Interviewer: The target is a ferric uptake regulator family protein: MRTLNLTIQRQAVYDVVRHSEDHPTAADVMNRLVEQGYNLAYGTVYNSLRYLTDKELIRELKLGETASRYDARMDDHQHIMCEVCGKVDEVMTEVPSAWMQQVAEETGYAIDHAHVVFGGVCGECKNKRIK

The starting minibinder is: PRKPKRYFKSEQPNVTFLFVEYEGSDVFDEEYSIEAGKIRVFPLTPEEQEDLAGFPATEITRAEFLAALQ

Predicted structure:
């Protein structure tokens, strides 16, 4: 018997995350499941997200907020958050290898990855400030 | 009607989970979640009970359980 098959509930959670482009929180996932007619306990949704993250089917994003966000994109990329409206966008610009090398030289660490989170004000919020 | 036997709590950054185990049971039978003052209550299905068996939670007293619900 396979031990890694997704249960019905884990599959439903995974499908919500996979079809969400706005990097949902656990509460967002719960609300979307309810909208789709699912009746899952909130702890089950939370635990399903932990399971999917542990199995690397989704990625947990810790962007400085109290609640984590989740992303089914597994490519290595960075994120930027608008500090006014909370919008999270993708940053496809890569972290320069020379910068990583400098960090390794300064700290004495062997560096195997870096994740950078940007904060700022999005174009929409910036335009509202001008007006 | 079944009587509560044990109570458990799991704190997450933005939501508190409480679990109730009834007499004659060795699993979580009910889940309460408290998020921004909103309380949800779910009787747990057998599949959910199996899924949550390893969920990190700390046993608490009935008084602590009631206090968490306000």
């Amino acid at each position: 018997m396979r031990t890694l098959n997704l249960t019905i509930q884990r599959q439903a959670v995974y499908d919500v995350v996979r079809h969400s482009e706005d990097h949902p929180t656990a509460a967002d996932v719960m609300n979307r499941l309810v909208e789709q007619g699912y009746n899952l306990a909130y702890g089950t949704v939370y635990n399903s997200l932990r399971y999917l993250t542990d199995k690397e089917l989704i990625r947990e994003l810790k962007l400085g907020e109290t609640a984590s966000r989740y992303d089914a994109r597994m490519d290595d990329h960075q994120h930027i958050m608008c500090e006014v409206c909370g919008k999270v966008d993708e940053v496809m610009t890569e972290v320069p290898s020379a910068w990583m090398q400098q960090v390794a030289e300064e700290t004495g660490y062997a560096i195997d990855h870096a994740h950078v989170v940007f904060g700022g004000v999005c174009g929409e919020c910036k335009n509202k400030r001008i007006k | 009607p079944r009587k509560p036997k044990r109570y458990f709590k799991s704190e997450q950054p933005n939501v508190t989970f409480l679990f109730v185990e009834y007499e004659g049971s060795d699993v979580f039978d009910e889940e309460y979640s408290i998020e921004a003052g909103k309380i949800r209550v779910f009787p747990l299905t057998p599949e959910e009970q199996e899924d949550l068996a390893g969920f990190p939670a700390t046993e608490i007293t009935r008084a602590e359980f009631l206090a968490a619900l306000q």

Designer: All structures and binding effects here are model predictions, so experiments might show otherwise.

Interviewer: In the binder's first helix, Asp51 forms a salt bridge with target Arg10 and hydrogen-bonds to target Asn47. What does Asp51→His do to engagement?

Designer: Engagement is predicted to weaken, so the starting design remains the parent. Histidine rests against Arg10 and keeps the backbone bond to Asn47, but loses the salt bridge and side-chain bond, which probably explains the cost.

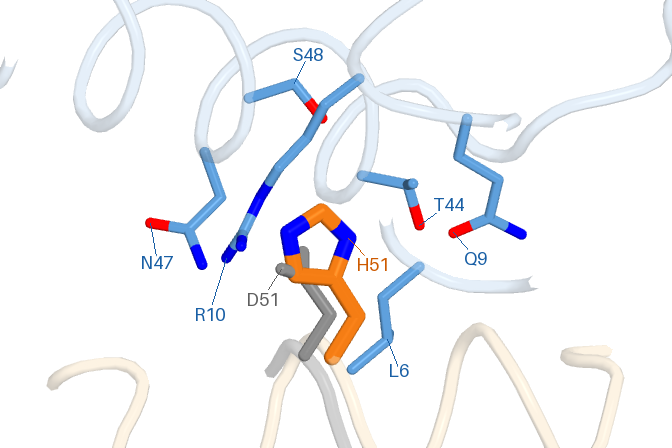
Asp51→His, old side chain gray and new orange, with target residues including Arg10 and Asn47 in blue. Only one of the repeated predictions is pictured each time, with dashes for its possible hydrogen bonds; the discussion ignores those that don't recur across predictions.

Interviewer: Glu31, on the binder's third strand, touches target Ala41 and hydrogen-bonds to the backbone of target Tyr42 and Gly43. Does Glu31→Ile favour binding?

Designer: It strongly disfavours predicted binding, and no reliable bound arrangement emerges. A carboxylate suits exposed backbone NH groups at the start of a helix, and isoleucine presumably cannot replace that anchor.

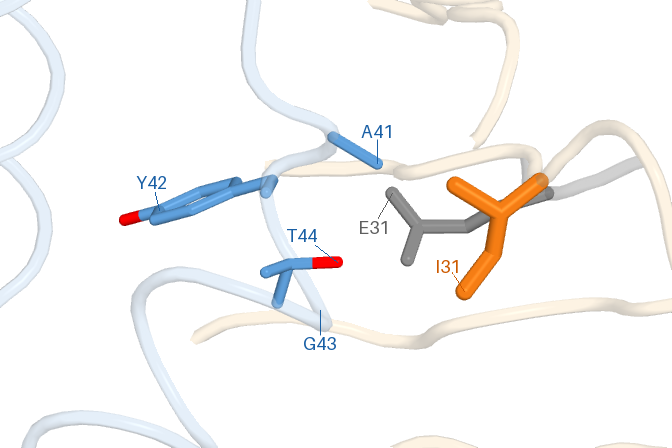
Glu31→Ile, overlaid on the parent's pose beside target Ala41, Tyr42 and Gly43.

Interviewer: Phe42, on the binder's fourth strand, lies against target Met30, Leu40 and Ala41. What is predicted for Phe42→Leu?

Designer: Decline. Leucine touches target Asn39, Leu40 and Ala41 but misses Met30, suggesting that the ring's reach matters.

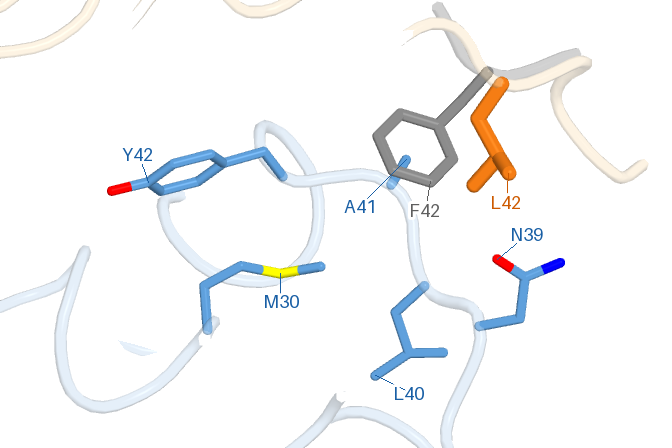
Phe42→Leu beside target Met30, Asn39, Leu40 and Ala41.

Interviewer: How would Phe42→Pro, at that same patch, fare against the parent?

Designer: Likely far worse, with no dependable placement on the target. Proline removes the ring and a backbone NH, so it may also distort the strand.

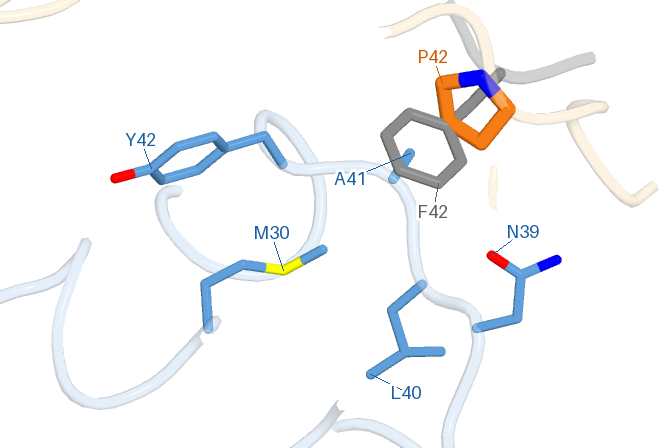
Phe42→Pro with target Met30, Leu40 and Ala41.

Interviewer: Take Glu47→Asp, Asp51→His and Gly54→Asp together. The binder's helical Glu47 touches target Gln9, Asp51 holds target Arg10 and Asn47, and loop residue Gly54 has no steady partner. Is binding diminished?

Designer: No, predicted binding is enhanced, and this mutant becomes the parent. Asp47 only grazes Gln9 and His51 behaves as before, while Asp54 hydrogen-bonds to Asn47 and binder Pro56 meets target Arg50. Since His51 alone hurts, Asp54 may compensate, but its contribution is not isolated.

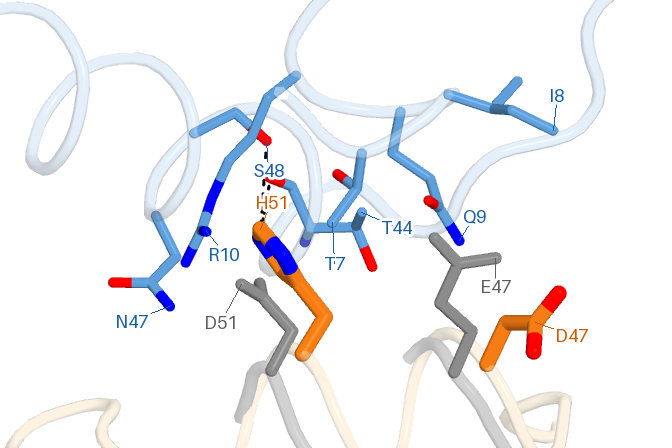
Asp51→His and Glu47→Asp near target Gln9, Arg10 and Asn47.

Interviewer: Ser33, on the binder's third strand, sits against target Tyr42. Does Ser33→Asp damage the interface?

Designer: Yes, modelled binding suffers badly. Aspartate hardly reaches Tyr42, binder Glu35 loses its hydrogen bond and packing there, and binder Phe42 leaves target Met30. Another negative charge near Glu31 and Glu35 may unsettle this face.

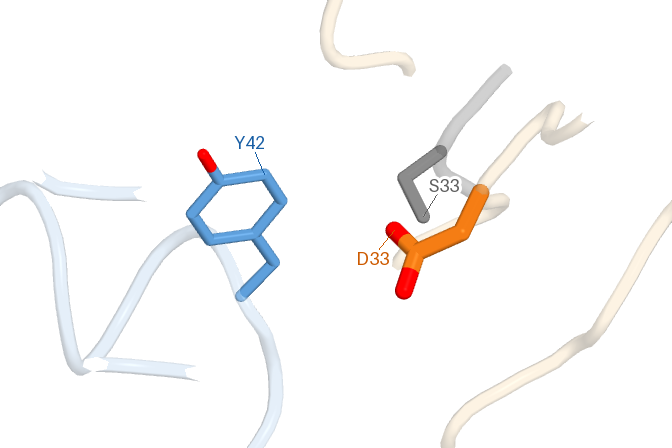
Ser33→Asp beside target Tyr42, with the parent overlaid on the mutant's pose.

Interviewer: Binder Asp54 hydrogen-bonds from its loop to target Asn47. What do you predict for engagement with Asp54→Ser?

Designer: Probably no real change, so the parent stays. Serine only brushes Asn47, which suggests that this hydrogen bond alone does not explain the earlier gain.

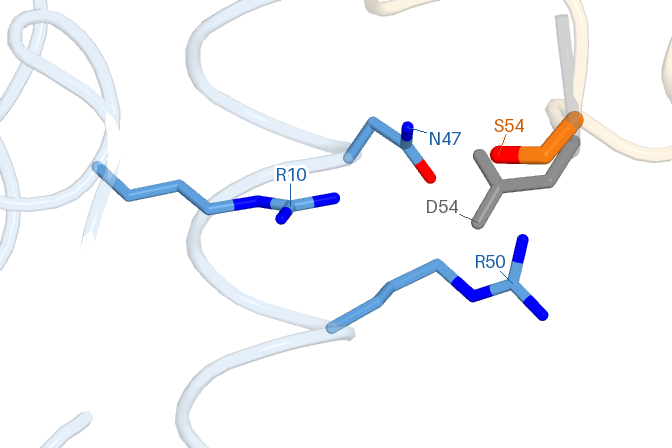
Asp54→Ser with target Arg10, Asn47 and Arg50.

Interviewer: Glu48, in the binder's first helix, hydrogen-bonds to target Thr44 and the backbone of target Ala41. Does Glu48→Asp favour or disfavour binding?

Designer: It favours predicted binding and joins the parent. Aspartate keeps both bonds and now nestles against Ala41. Binder Asp47 and His51 gain contact with target Gln9, and binder Phe42 with target Tyr42, though binder Leu52 leaves target Asn47. The shorter side chain may seat the helix more snugly.

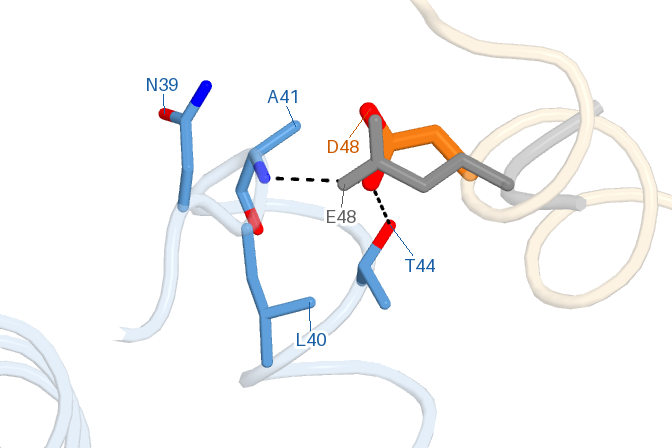
Glu48→Asp beside target Ala41 and Thr44.

Interviewer: Binder loop residue Asn14 hydrogen-bonds to target Tyr46 and touches target Thr66 and Ala67. Binder Ala36, in a loop, and Val41, on the fourth strand, lack steady contacts. Your prediction for Asn14→Ala, Ala36→Gly and Val41→Arg?

Designer: Unchanged. The parent stays. Ala14 keeps Thr66 and Ala67 without bonding to Tyr46, so that bond seems dispensable. Binder Arg40 leaves target Tyr42, and binder Phe42 trades target Met30 and Tyr42 for Asn39. The contacts don't explain why these losses are tolerated.

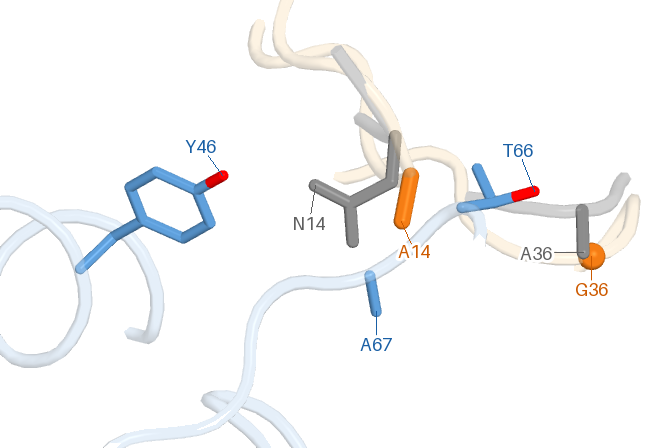
Asn14→Ala and Ala36→Gly, with target Tyr46, Thr66 and Ala67.

Interviewer: Binder Tyr22 on the second strand, Ala36 in its loop and Lys38 on the fourth strand have no lasting target contact. How would Tyr22→Phe, Ala36→Gly and Lys38→Arg fare?

Designer: Likely on par with the parent, which is retained. The replacements find no steady partners either.

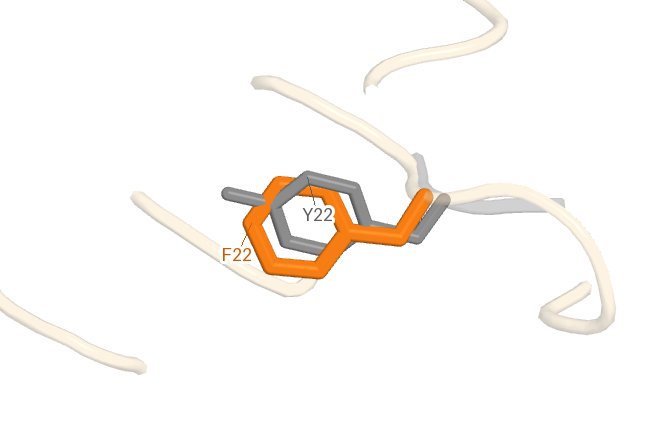
Tyr22→Phe in the combined mutant, with no target residue close enough to draw.

Interviewer: Is binding diminished by Tyr22→Phe alone?

Designer: No, it is predicted to be undiminished, and the parent stays. The missing hydroxyl apparently has no interface role.

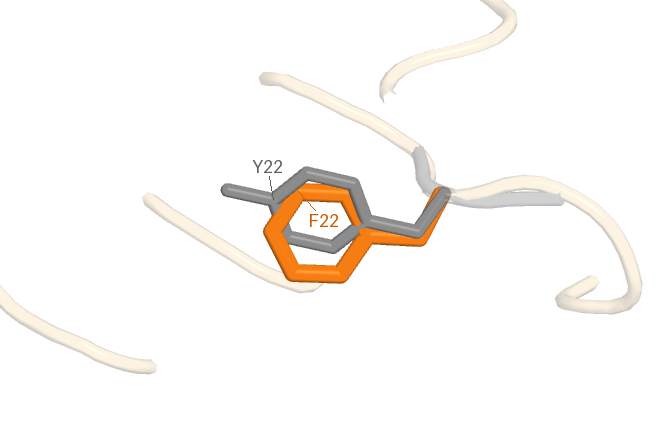
Tyr22→Phe, with no target residue within drawing range.

Interviewer: Binder Asn14 contacts target Tyr46, Thr66 and Ala67, binder Glu31 holds the backbone of target Tyr42 and Gly43, and Arg40, on the binder's fourth strand, touches that Tyr42. Do Asn14→Met, Glu31→Met and Arg40→Met damage the interface?

Designer: Yes, computed binding suffers severely, leaving no trustworthy pose. Losing Glu31 is my main suspect, given the isoleucine result, though the other changes may contribute.

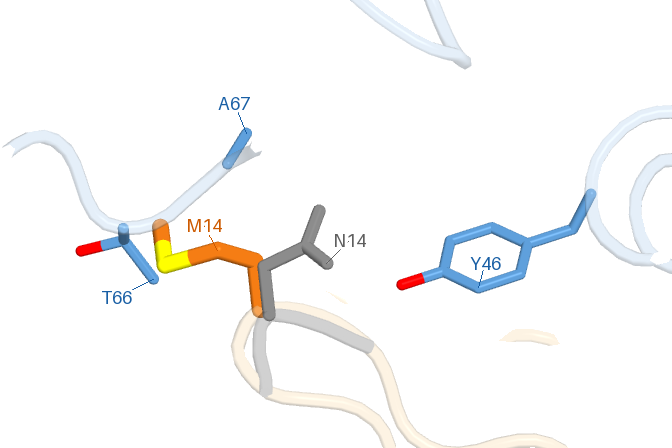
Asn14→Met, overlaid on the parent's pose near target Tyr46, Thr66 and Ala67.

Interviewer: Binder Phe42 touches target Met30, Ala41 and Tyr42. Binder His51 now contacts target Thr7, Gln9, Arg10, Thr44 and Asn47, and binder loop residue Phe55 covers target Tyr46 and Asn47. What happens to engagement with Phe42→Leu, His51→Phe and Phe55→Tyr?

Designer: It is predicted to be much weaker. Leu42 keeps only Ala41, Phe51 loses histidine's hydrogen bonds to Thr7 and Asn47, and Tyr55 leaves Tyr46. A new bond from binder Gln12 to target Arg50 apparently cannot compensate. Leu42 is harmful alone, but the blame here cannot be divided.

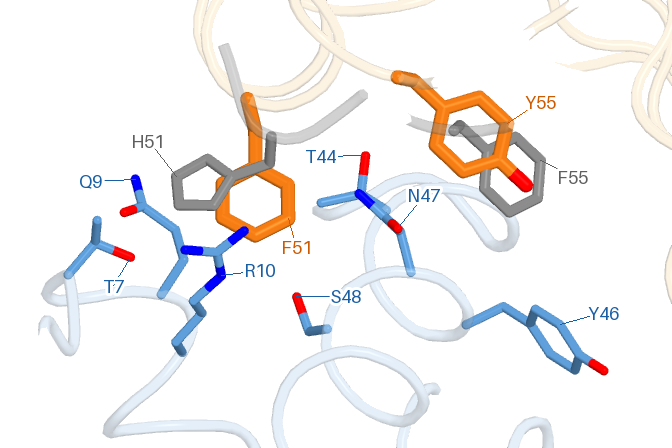
His51→Phe and Phe55→Tyr near target Thr7, Arg10, Tyr46 and Asn47.

Interviewer: Binder Asp47 hydrogen-bonds to target Gln9, His51 has those same contacts, and Leu66, in the binder's second helix, has no steady ones. Do Asp47→Glu, His51→Ser and Leu66→Glu favour or disfavour binding?

Designer: Neither, by prediction, so the parent stays. Glu47 scarcely meets Gln9 and Glu66 finds no partner, but Ser51 hydrogen-bonds to Gln9. Binder Asp54 gains a salt bridge to target Arg10, and binder Leu52 meets target Thr44, perhaps offsetting the lost histidine contacts.

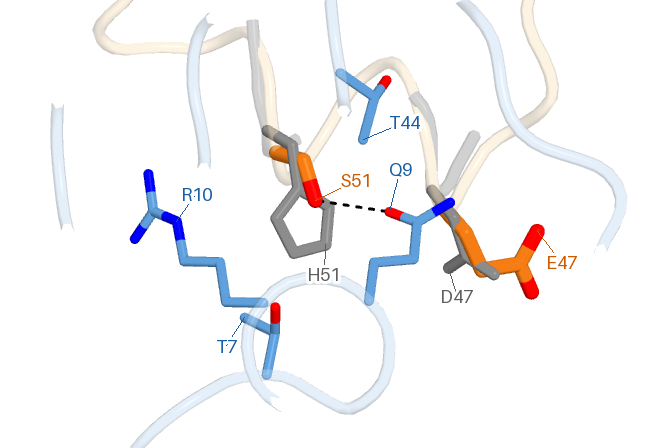
His51→Ser and Asp47→Glu with target Thr7, Gln9, Arg10 and Thr44.

Interviewer: Binder Glu31 bonds to the target backbone, while the binder's loop sets Phe55 against target Tyr46 and Asn47, and Pro56 against target Arg50. How would Glu31→Ile, Phe55→Thr and Pro56→Tyr compare with the parent?

Designer: Likely far worse, with no convincing bound position. Ile31 alone does similar harm to the starting design, so this says little about the loop changes.

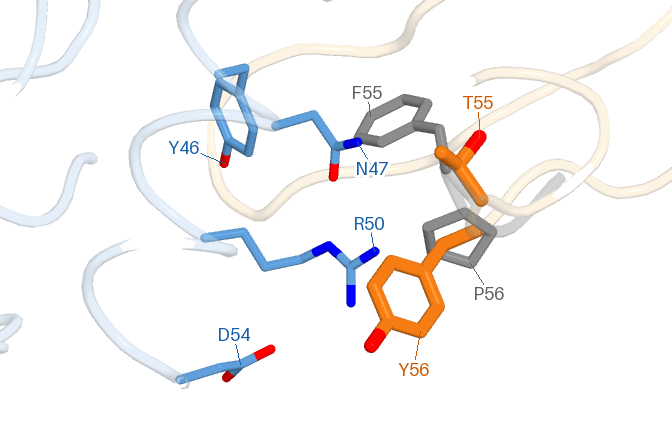
Phe55→Thr and Pro56→Tyr, overlaid on the parent's pose near target Tyr46, Asn47 and Arg50.

Interviewer: Is binding diminished by Glu31→Tyr, facing the backbone of target Tyr42 and Gly43?

Designer: Yes, predicted binding is greatly diminished, and the pose is uncertain. Tyrosine can hydrogen-bond, but its bulky, neutral side chain probably cannot mimic the carboxylate.

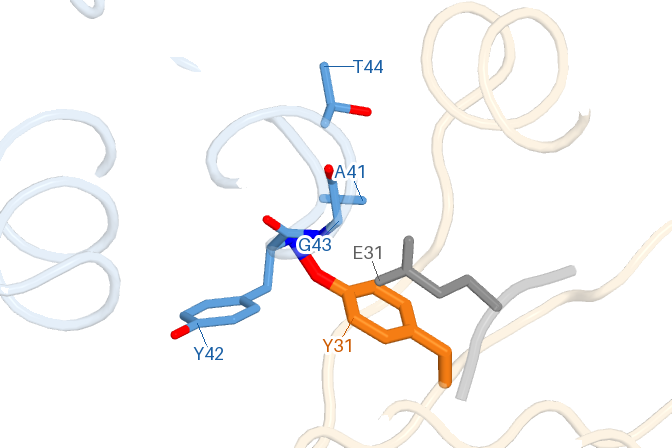
Glu31→Tyr with target Ala41, Tyr42, Gly43 and Thr44.

Interviewer: Binder Lys38, on the fourth strand, has no stable target partner. Does Lys38→Arg alone damage the interface?

Designer: No, binding is expected to hold, and the parent stays. Arginine keeps the charge and likewise makes no steady contact.

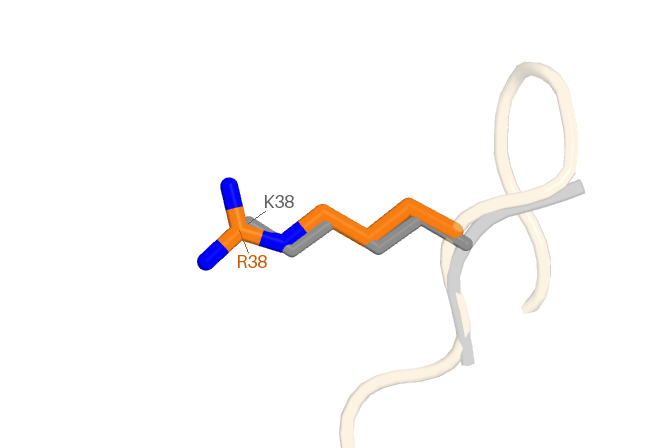
Lys38→Arg, with no target residue near enough to show.

Interviewer: Which design is best overall?

Designer: The one carrying Glu47→Asp, Glu48→Asp, Asp51→His and Gly54→Asp: PRKPKRYFKSEQPNVTFLFVEYEGSDVFDEEYSIEAGKIRVFPLTPDDQEHLADFPATEITRAEFLAALQ

It is predicted to bind far better than the start, with a confidently modelled interface.

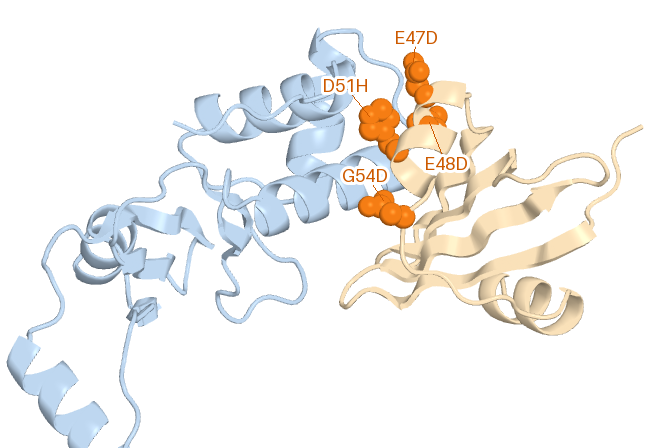
The final complex, target pale blue and binder pale orange, with side chains that differ from the start as orange spheres.

Interviewer: What does this target want from a binder?

Designer: The predictions favour carboxylates around the start of the target helix at Tyr42: binder Glu31 against the backbone, and the shorter aspartate at binder position 48 against target Ala41 and Thr44. They prefer phenylalanine at binder position 42, near target Met30. The best design also sets binder Phe17 and Phe55 against target Tyr46, though neither is tested alone.

Binder positions 47, 51 and 54 seem more flexible, accepting several polar combinations facing target Gln9, Arg10 and Asn47, with histidine's value depending on its neighbours. Conservative changes away from the interface offer no predicted gain. The predictions argue against hydrophobic or aromatic replacements for binder Glu31, aspartate at position 33, and leucine or proline at position 42.